# A minibinder for Aliikangiella chorismate mutase

The target is chorismate mutase from Aliikangiella.

Target sequence: MKEPEANNTHSDLDELRKAIDRIDEKLINLLTQRSNCVEKIAEIKCHSKVSIYDSERENKILQAVTENNPTKYQSVDMANIFHAILRAGLNQQLLYRSEHIDD

Starting binder sequence: PSINEIILARMERLVEEADDPESSFQVYDIIWNIASKTGDKEFKDRLAELLDEVGDKYVKYHREKKAREQQ

Every structure and effect described here comes from computational prediction, not from measurement.

## The contact faces of binder helices 2 and 3

The first variant is p.Lys37Arg, in binder helix 2, where the lysine makes no lasting contact with the target. Following this mutation, the binder is predicted to bind about as tightly as the parent sequence. The arginine reaches target His83, apparently to little benefit, and Lys37 stays.

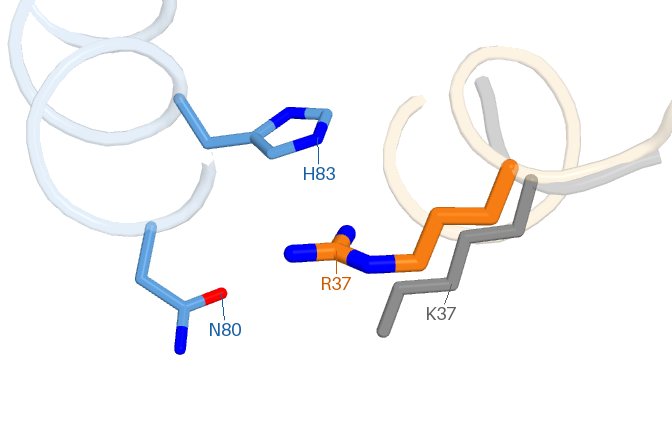
The p.Lys37Arg site with target Asn80 and His83; close-ups show the old side chain in gray, the new in orange and target residues in blue. The close-ups each come from a single predicted structure, whose polar contacts are dashed; some don't hold up in repeat predictions, and the text doesn't count them.

In helix 3, p.Tyr58Ile replaces a ring that rests on target Leu94. As a result, much predicted affinity is lost. No reliable complex emerges, perhaps because a shorter, branched side chain cannot cover the leucine as a flat ring does. Tyr58 stays.

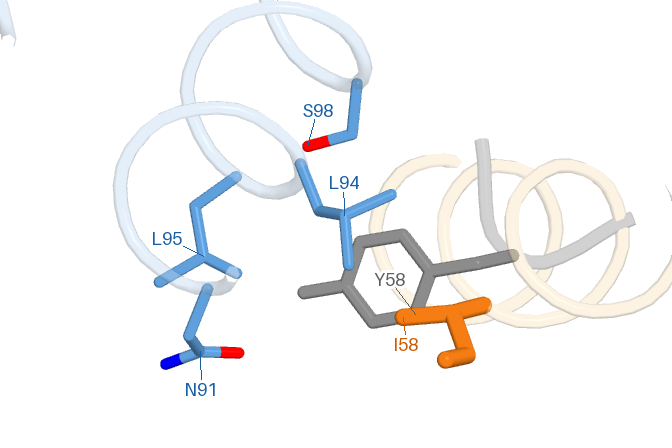
The p.Tyr58Ile site with target Asn91, Leu94, Leu95 and Ser98.

The mutation p.Trp32Tyr alters a helix 2 residue that lies against target Tyr53, Glu58, His83, Leu86, Arg87 and Leu90 and hydrogen-bonds to Glu58. Our model suggests that it hinders recognition of the target. The binder's placement becomes uncertain; tyrosine probably fills this broad site less completely. Trp32 is kept.

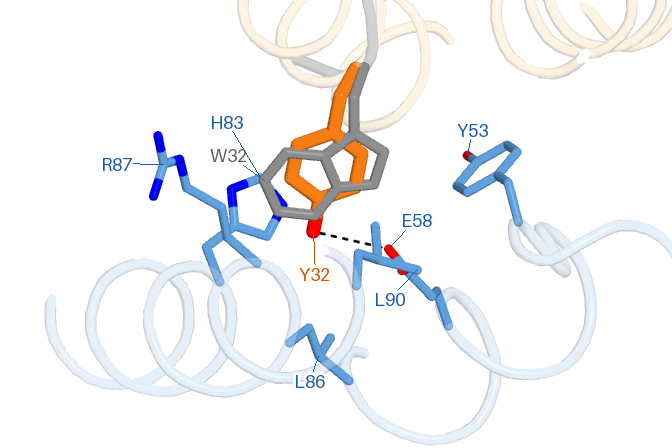
The p.Trp32Tyr site with target Tyr53, Glu58, His83, Leu86, Arg87 and Leu90.

With p.Ala48Leu, a larger side chain replaces the helix 3 methyl group that meets target Tyr53. This variant is predicted to be a far worse binder than the parent sequence. It has no dependable docked structure, and crowding against the tyrosine is a plausible cause. Ala48 remains.

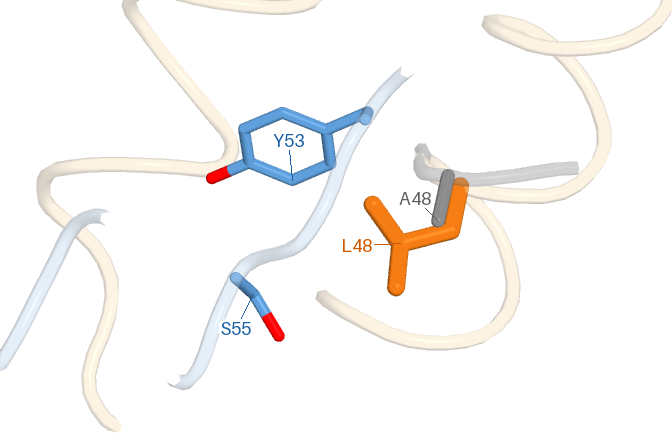
The p.Ala48Leu site with target Tyr53 and Ser55.

Back in helix 2, p.Asp29Phe removes an aspartate that touches target Arg87 and forms a salt bridge with it. The mutation is expected to raise affinity for the target. The ring keeps contact with Arg87 and extends over target Leu90, Asn91 and Leu94, suggesting that covering this partly hydrophobic surface outweighs an exposed charge pair. Binder Lys44 also meets target Ser55, while binder Phe25 leaves Leu94. This variant becomes the parent sequence.

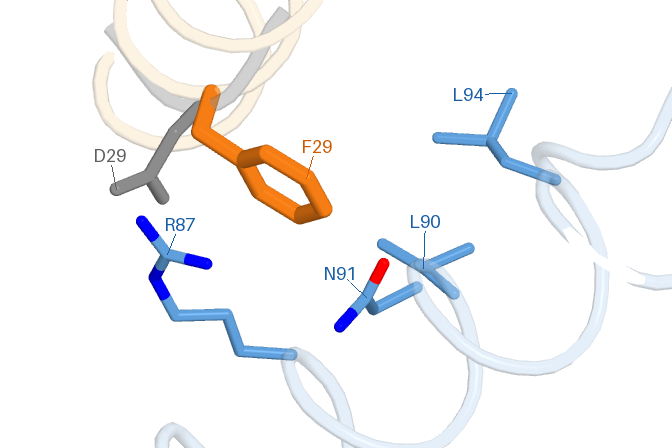
The p.Asp29Phe site with target Arg87, Leu90, Asn91 and Leu94.

## Helix 3 and the target's C-terminal region

The mutation p.Arg63Asn shortens a side chain that lies along target Ser98 and Ile101 and hydrogen-bonds to the Ser98 backbone. What it produces is much weaker predicted binding. The model cannot place the binder with confidence, and asparagine likely lacks the reach for these contacts. Arg63 stays.

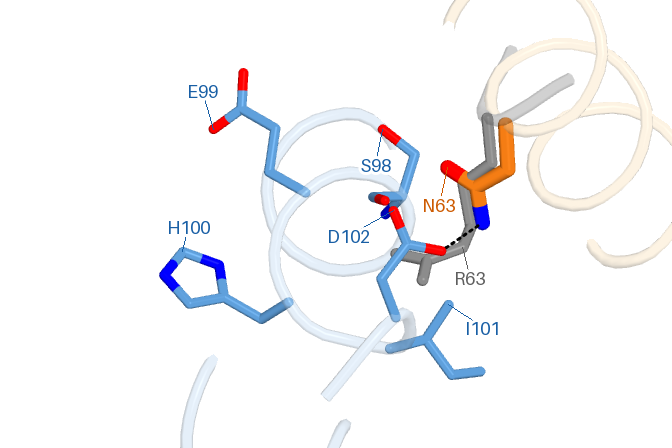
The p.Arg63Asn site with target Ser98, Glu99, His100, Ile101 and Asp102.

Next, p.Gly55Asn adds a side chain where binder helix 3 only grazes target Leu94. Following this mutation, the binder is predicted to bind far less tightly, and no trustworthy arrangement is found. Glycine may let the helices approach closely, leaving no room for an amide. It is retained.

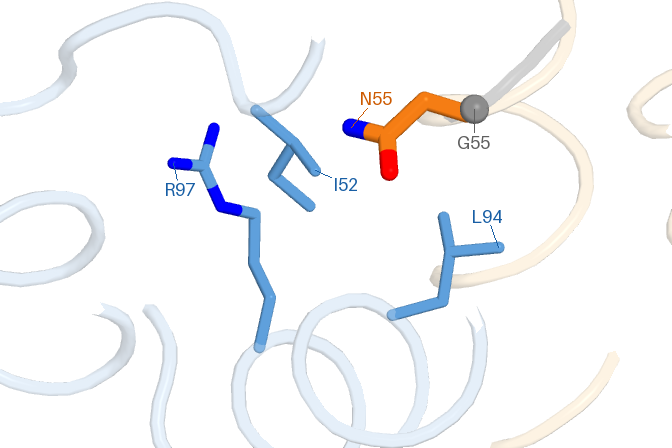
The p.Gly55Asn site with target Ile52, Leu94 and Arg97.

The variant p.Arg63Pro again replaces the arginine that contacts target Ser98 and Ile101. As a result, affinity is lost in the prediction. Proline makes no persistent contact, although binder Val59 now touches Ile101. Proline can distort helices, but since asparagine fares even worse, losing arginine's reach is the simpler explanation. The parent sequence stands.

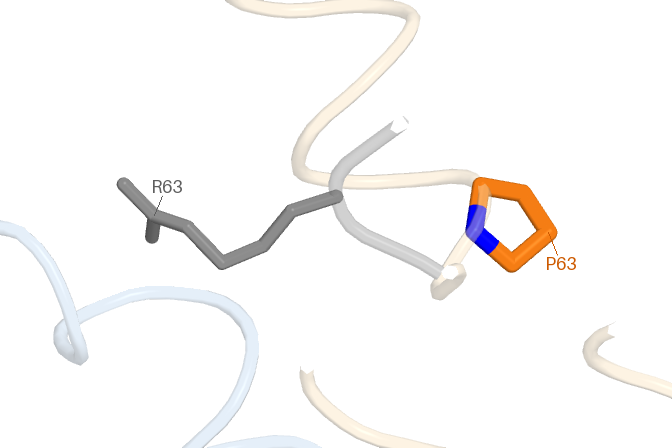
The p.Arg63Pro site, with the old binder overlaid on the new pose and no target residue near enough to draw.

## The rim of the interface

At the start of helix 2, p.Phe25Asn replaces a ring whose only remaining partner is target Asn91. Our model suggests that this greatly enhances recognition of the target. Asn25 hydrogen-bonds to Asn91, while binder Ala35 loses contact with target Tyr53. With binder Phe29 covering the nearby leucines, an amide probably suits this polar spot better than a second ring. The variant becomes the parent sequence.

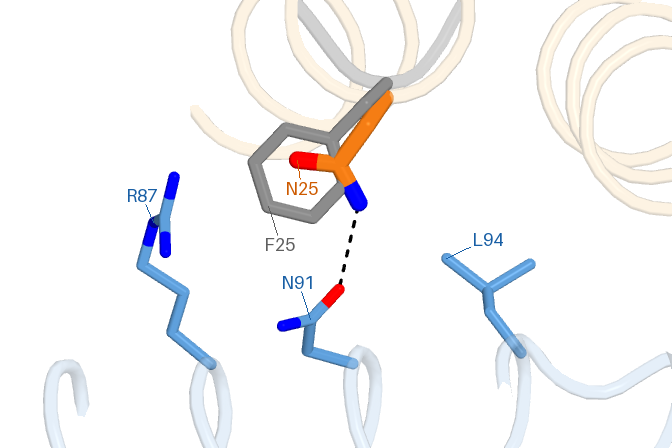
The p.Phe25Asn site with target Arg87, Asn91 and Leu94.

On this background, p.Arg63Pro removes an arginine that lies against target Ser98 and Ile101, hydrogen-bonds to both backbones and forms a salt bridge with target Asp102. The variant is predicted to be a worse binder than the parent sequence. Proline replaces none of these interactions, which likely explains the drop, and Arg63 is kept.

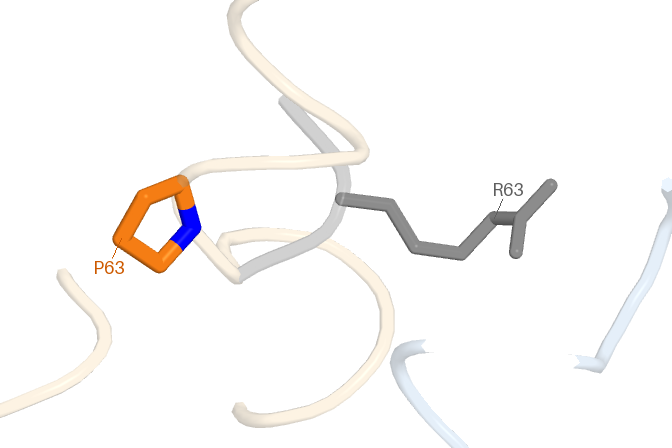
The p.Arg63Pro site in the Asn25 background, with the old binder overlaid on the new pose and no target residue near enough to draw.

## Around the target's Arg87 to Leu95 surface

In p.Phe29Asp/p.Ser36Thr/p.His62Arg, the outgoing phenylalanine covers target Arg87, Leu90, Asn91 and Leu94, and the serine hydrogen-bonds to target His83. The histidine touches target Leu95 and Ser98, hydrogen-bonding to the latter. Together, the mutations are expected to lower affinity.

Asp29 makes only a salt bridge to Arg87, and Thr36 keeps the His83 bond. Arg62 still touches Leu95 and Ser98 but trades the hydrogen bond for a salt bridge to target Glu99. Binder Asn25 switches from Asn91 to Arg87, binder Tyr28 also meets Arg87, and binder Lys44 bonds to target Asn59. The earlier p.Asp29Phe result makes the missing ring a likely contributor, but the effects cannot be separated. None is adopted.

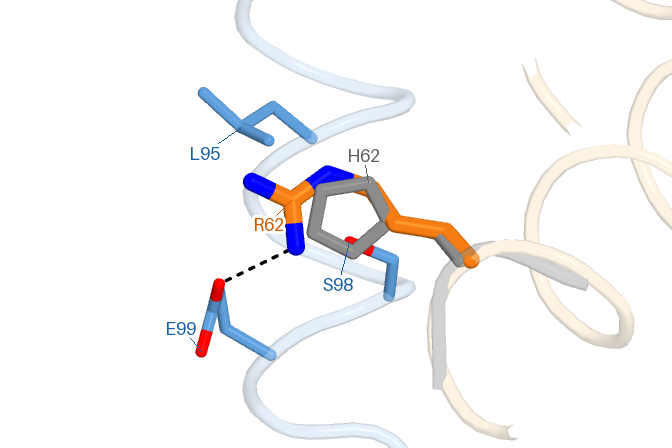
The p.His62Arg site with target Leu95, Ser98 and Glu99.

The combination p.Pro21Tyr/p.Phe29Asp/p.Trp32Tyr changes a proline without a regular target partner, the ring over target Leu90 and Leu94, and the tryptophan between target Tyr53 and Leu90. What it produces is far weaker computed binding. Tyr21 finds no partner, Asp29 only pairs with Arg87, and Tyr32 keeps the tryptophan's contacts except target Leu86. Binder Asn25 and Tyr28 shift as in the previous variant, and binder Asn33 bonds to target His83. Reduced hydrophobic coverage at both 29 and 32 plausibly adds up, and the parent sequence stands.

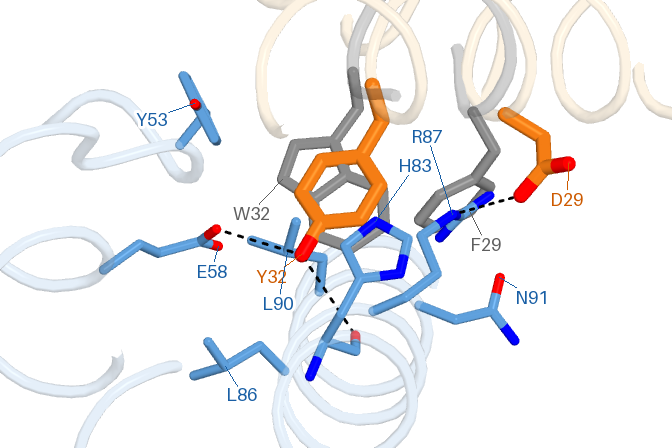
The p.Trp32Tyr and p.Phe29Asp sites with target Tyr53, Glu58, His83, Leu86, Arg87, Leu90 and Asn91.

The single mutation p.Phe29Gln puts an amide in place of the ring spanning target Arg87, Leu90, Asn91 and Leu94. Following it, the binder is expected to bind much less tightly. Glutamine touches Arg87 and hydrogen-bonds to it and Asn91, and binder Ala35 regains target Tyr53. These gains apparently cannot repay the lost leucine contacts, so Phe29 stays.

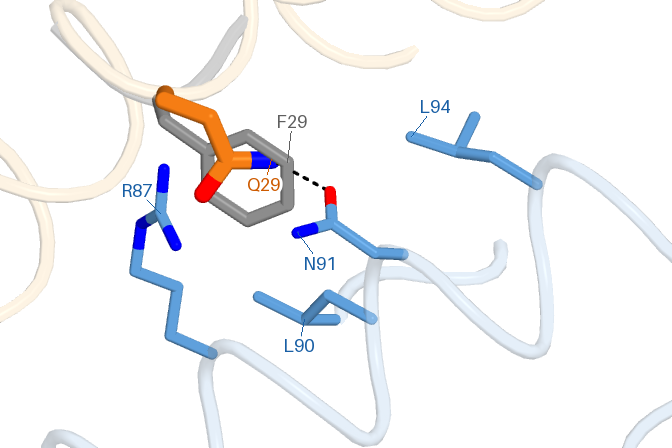
The p.Phe29Gln site with target Arg87, Leu90, Asn91 and Leu94.

## Helix 1 and the binding face

In helix 1, p.Glu12Lys reverses the charge of a residue with no sustained target contact. As a result, predicted affinity is essentially neither gained nor lost. The lysine also stays clear of the target, which probably explains the indifference. Glu12 remains.

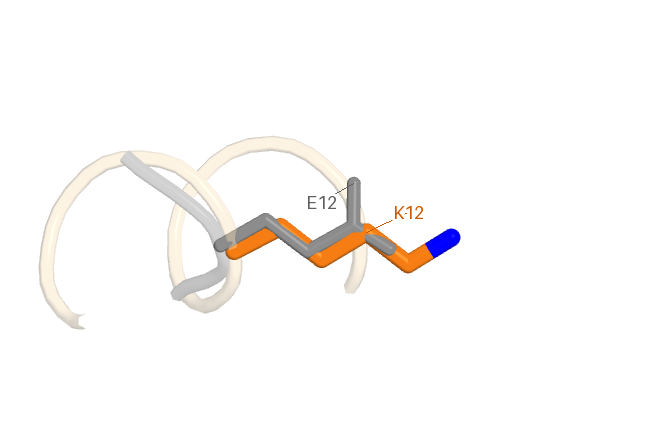
The p.Glu12Lys site, with no target residue near enough to draw.

With p.Phe29Asn, a shorter amide replaces the ring over target Arg87, Leu90, Asn91 and Leu94. Our model suggests that this severely hinders recognition. Asparagine touches only Arg87. Like aspartate and glutamine, it misses the leucines, supporting the inference that this position needs hydrophobic bulk. Phe29 is kept.

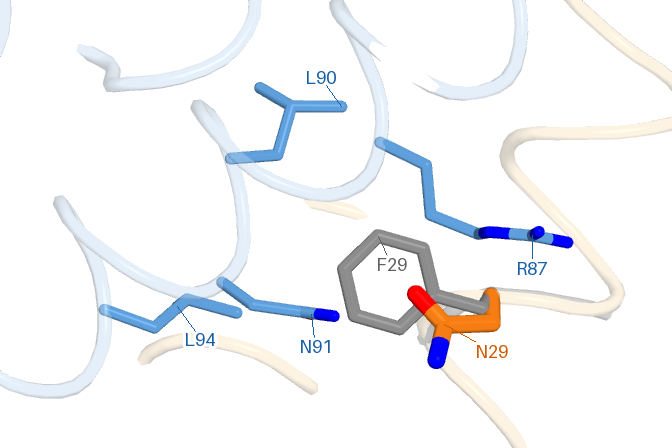
The p.Phe29Asn site with target Arg87, Leu90, Asn91 and Leu94.

In helix 3, p.Lys44Glu/p.Leu51Tyr/p.Tyr58Leu changes a lysine that brushes target Tyr53, Ser55 and Asn59, a leucine against Tyr53, and the ring on target Leu94. This variant is predicted to be a much worse binder than the parent sequence. Without a credible complex, contacts cannot identify the cause, although losing the ring at 58 echoes p.Tyr58Ile. None is carried forward.

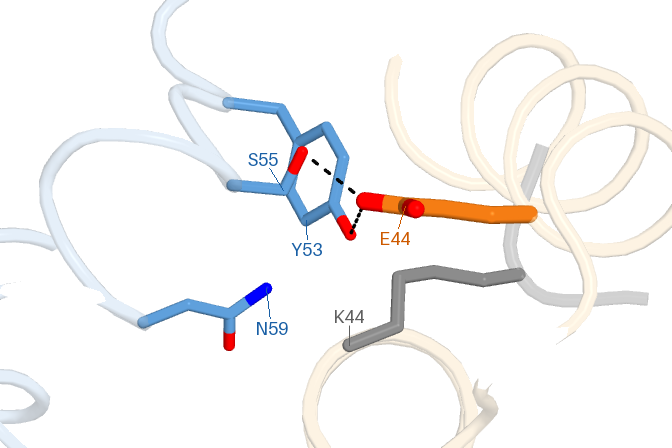
The p.Lys44Glu site with target Tyr53, Ser55 and Asn59.

The combination p.Pro21Ala/p.Tyr58Phe/p.Lys65Glu alters the tyrosine on target Leu94, along with a proline and a lysine that make no stable target contact. It is expected to raise affinity. Phe58 touches both Leu94 and target Leu95, Ala21 and Glu65 remain unengaged, and binder Ala35 returns to target Tyr53. A ring without a hydroxyl may suit the leucines better, but no variant isolates that mutation. All three are kept.

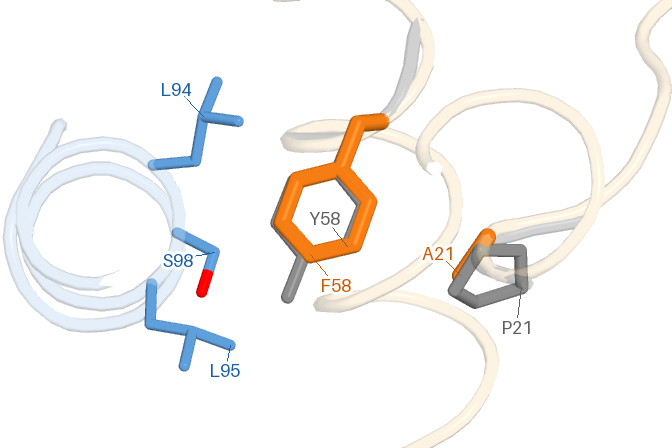
The p.Tyr58Phe and p.Pro21Ala sites with target Leu94, Leu95 and Ser98.

## The whole interface

The best design carries p.Pro21Ala/p.Phe25Asn/p.Asp29Phe/p.Tyr58Phe/p.Lys65Glu. Its interface is modelled with confidence, and its predicted binding is far stronger than that of the starting binder.

Final binder sequence: PSINEIILARMERLVEEADDAESSNQVYFIIWNIASKTGDKEFKDRLAELLDEVGDKFVKYHREEKAREQQ

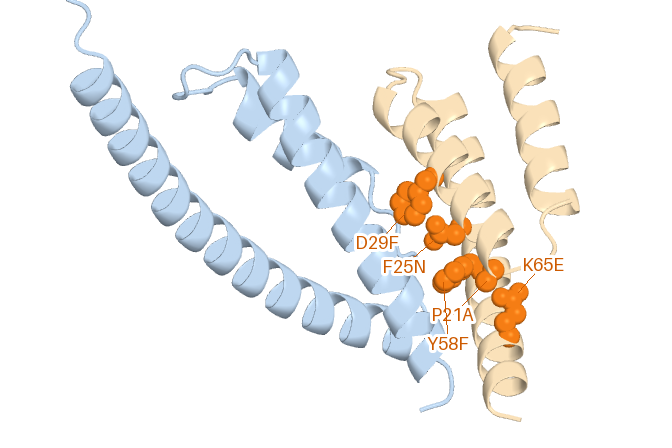
The final complex, with the target in pale blue, the binder in pale orange and side chains that differ from the start as orange spheres.

The predictions favor aromatic coverage of the target's helical leucines. Binder Trp32 fills the broad site from target Tyr53 to Leu86 and Leu90, and hydrogen-bonds to target Glu58. Binder Phe29, beside Tyr28, covers Leu90 and Leu94, and a ring at binder position 58 continues the cover toward Leu95.

At the edges, they favor polar side chains that reach their partners: binder Asn25 for target Asn91, and the long binder Arg63 for the target's Ser98 backbone, Ile101 and Asp102. Binder Ser36 and His62 add hydrogen bonds to target His83 and Ser98, though neither is tested alone.

Where the chains approach closely, the predictions favor keeping binder Ala48 and Gly55 small. They argue against larger side chains there, polar residues at 29, a smaller ring at 32, an aliphatic residue at 58, and asparagine or proline at 63.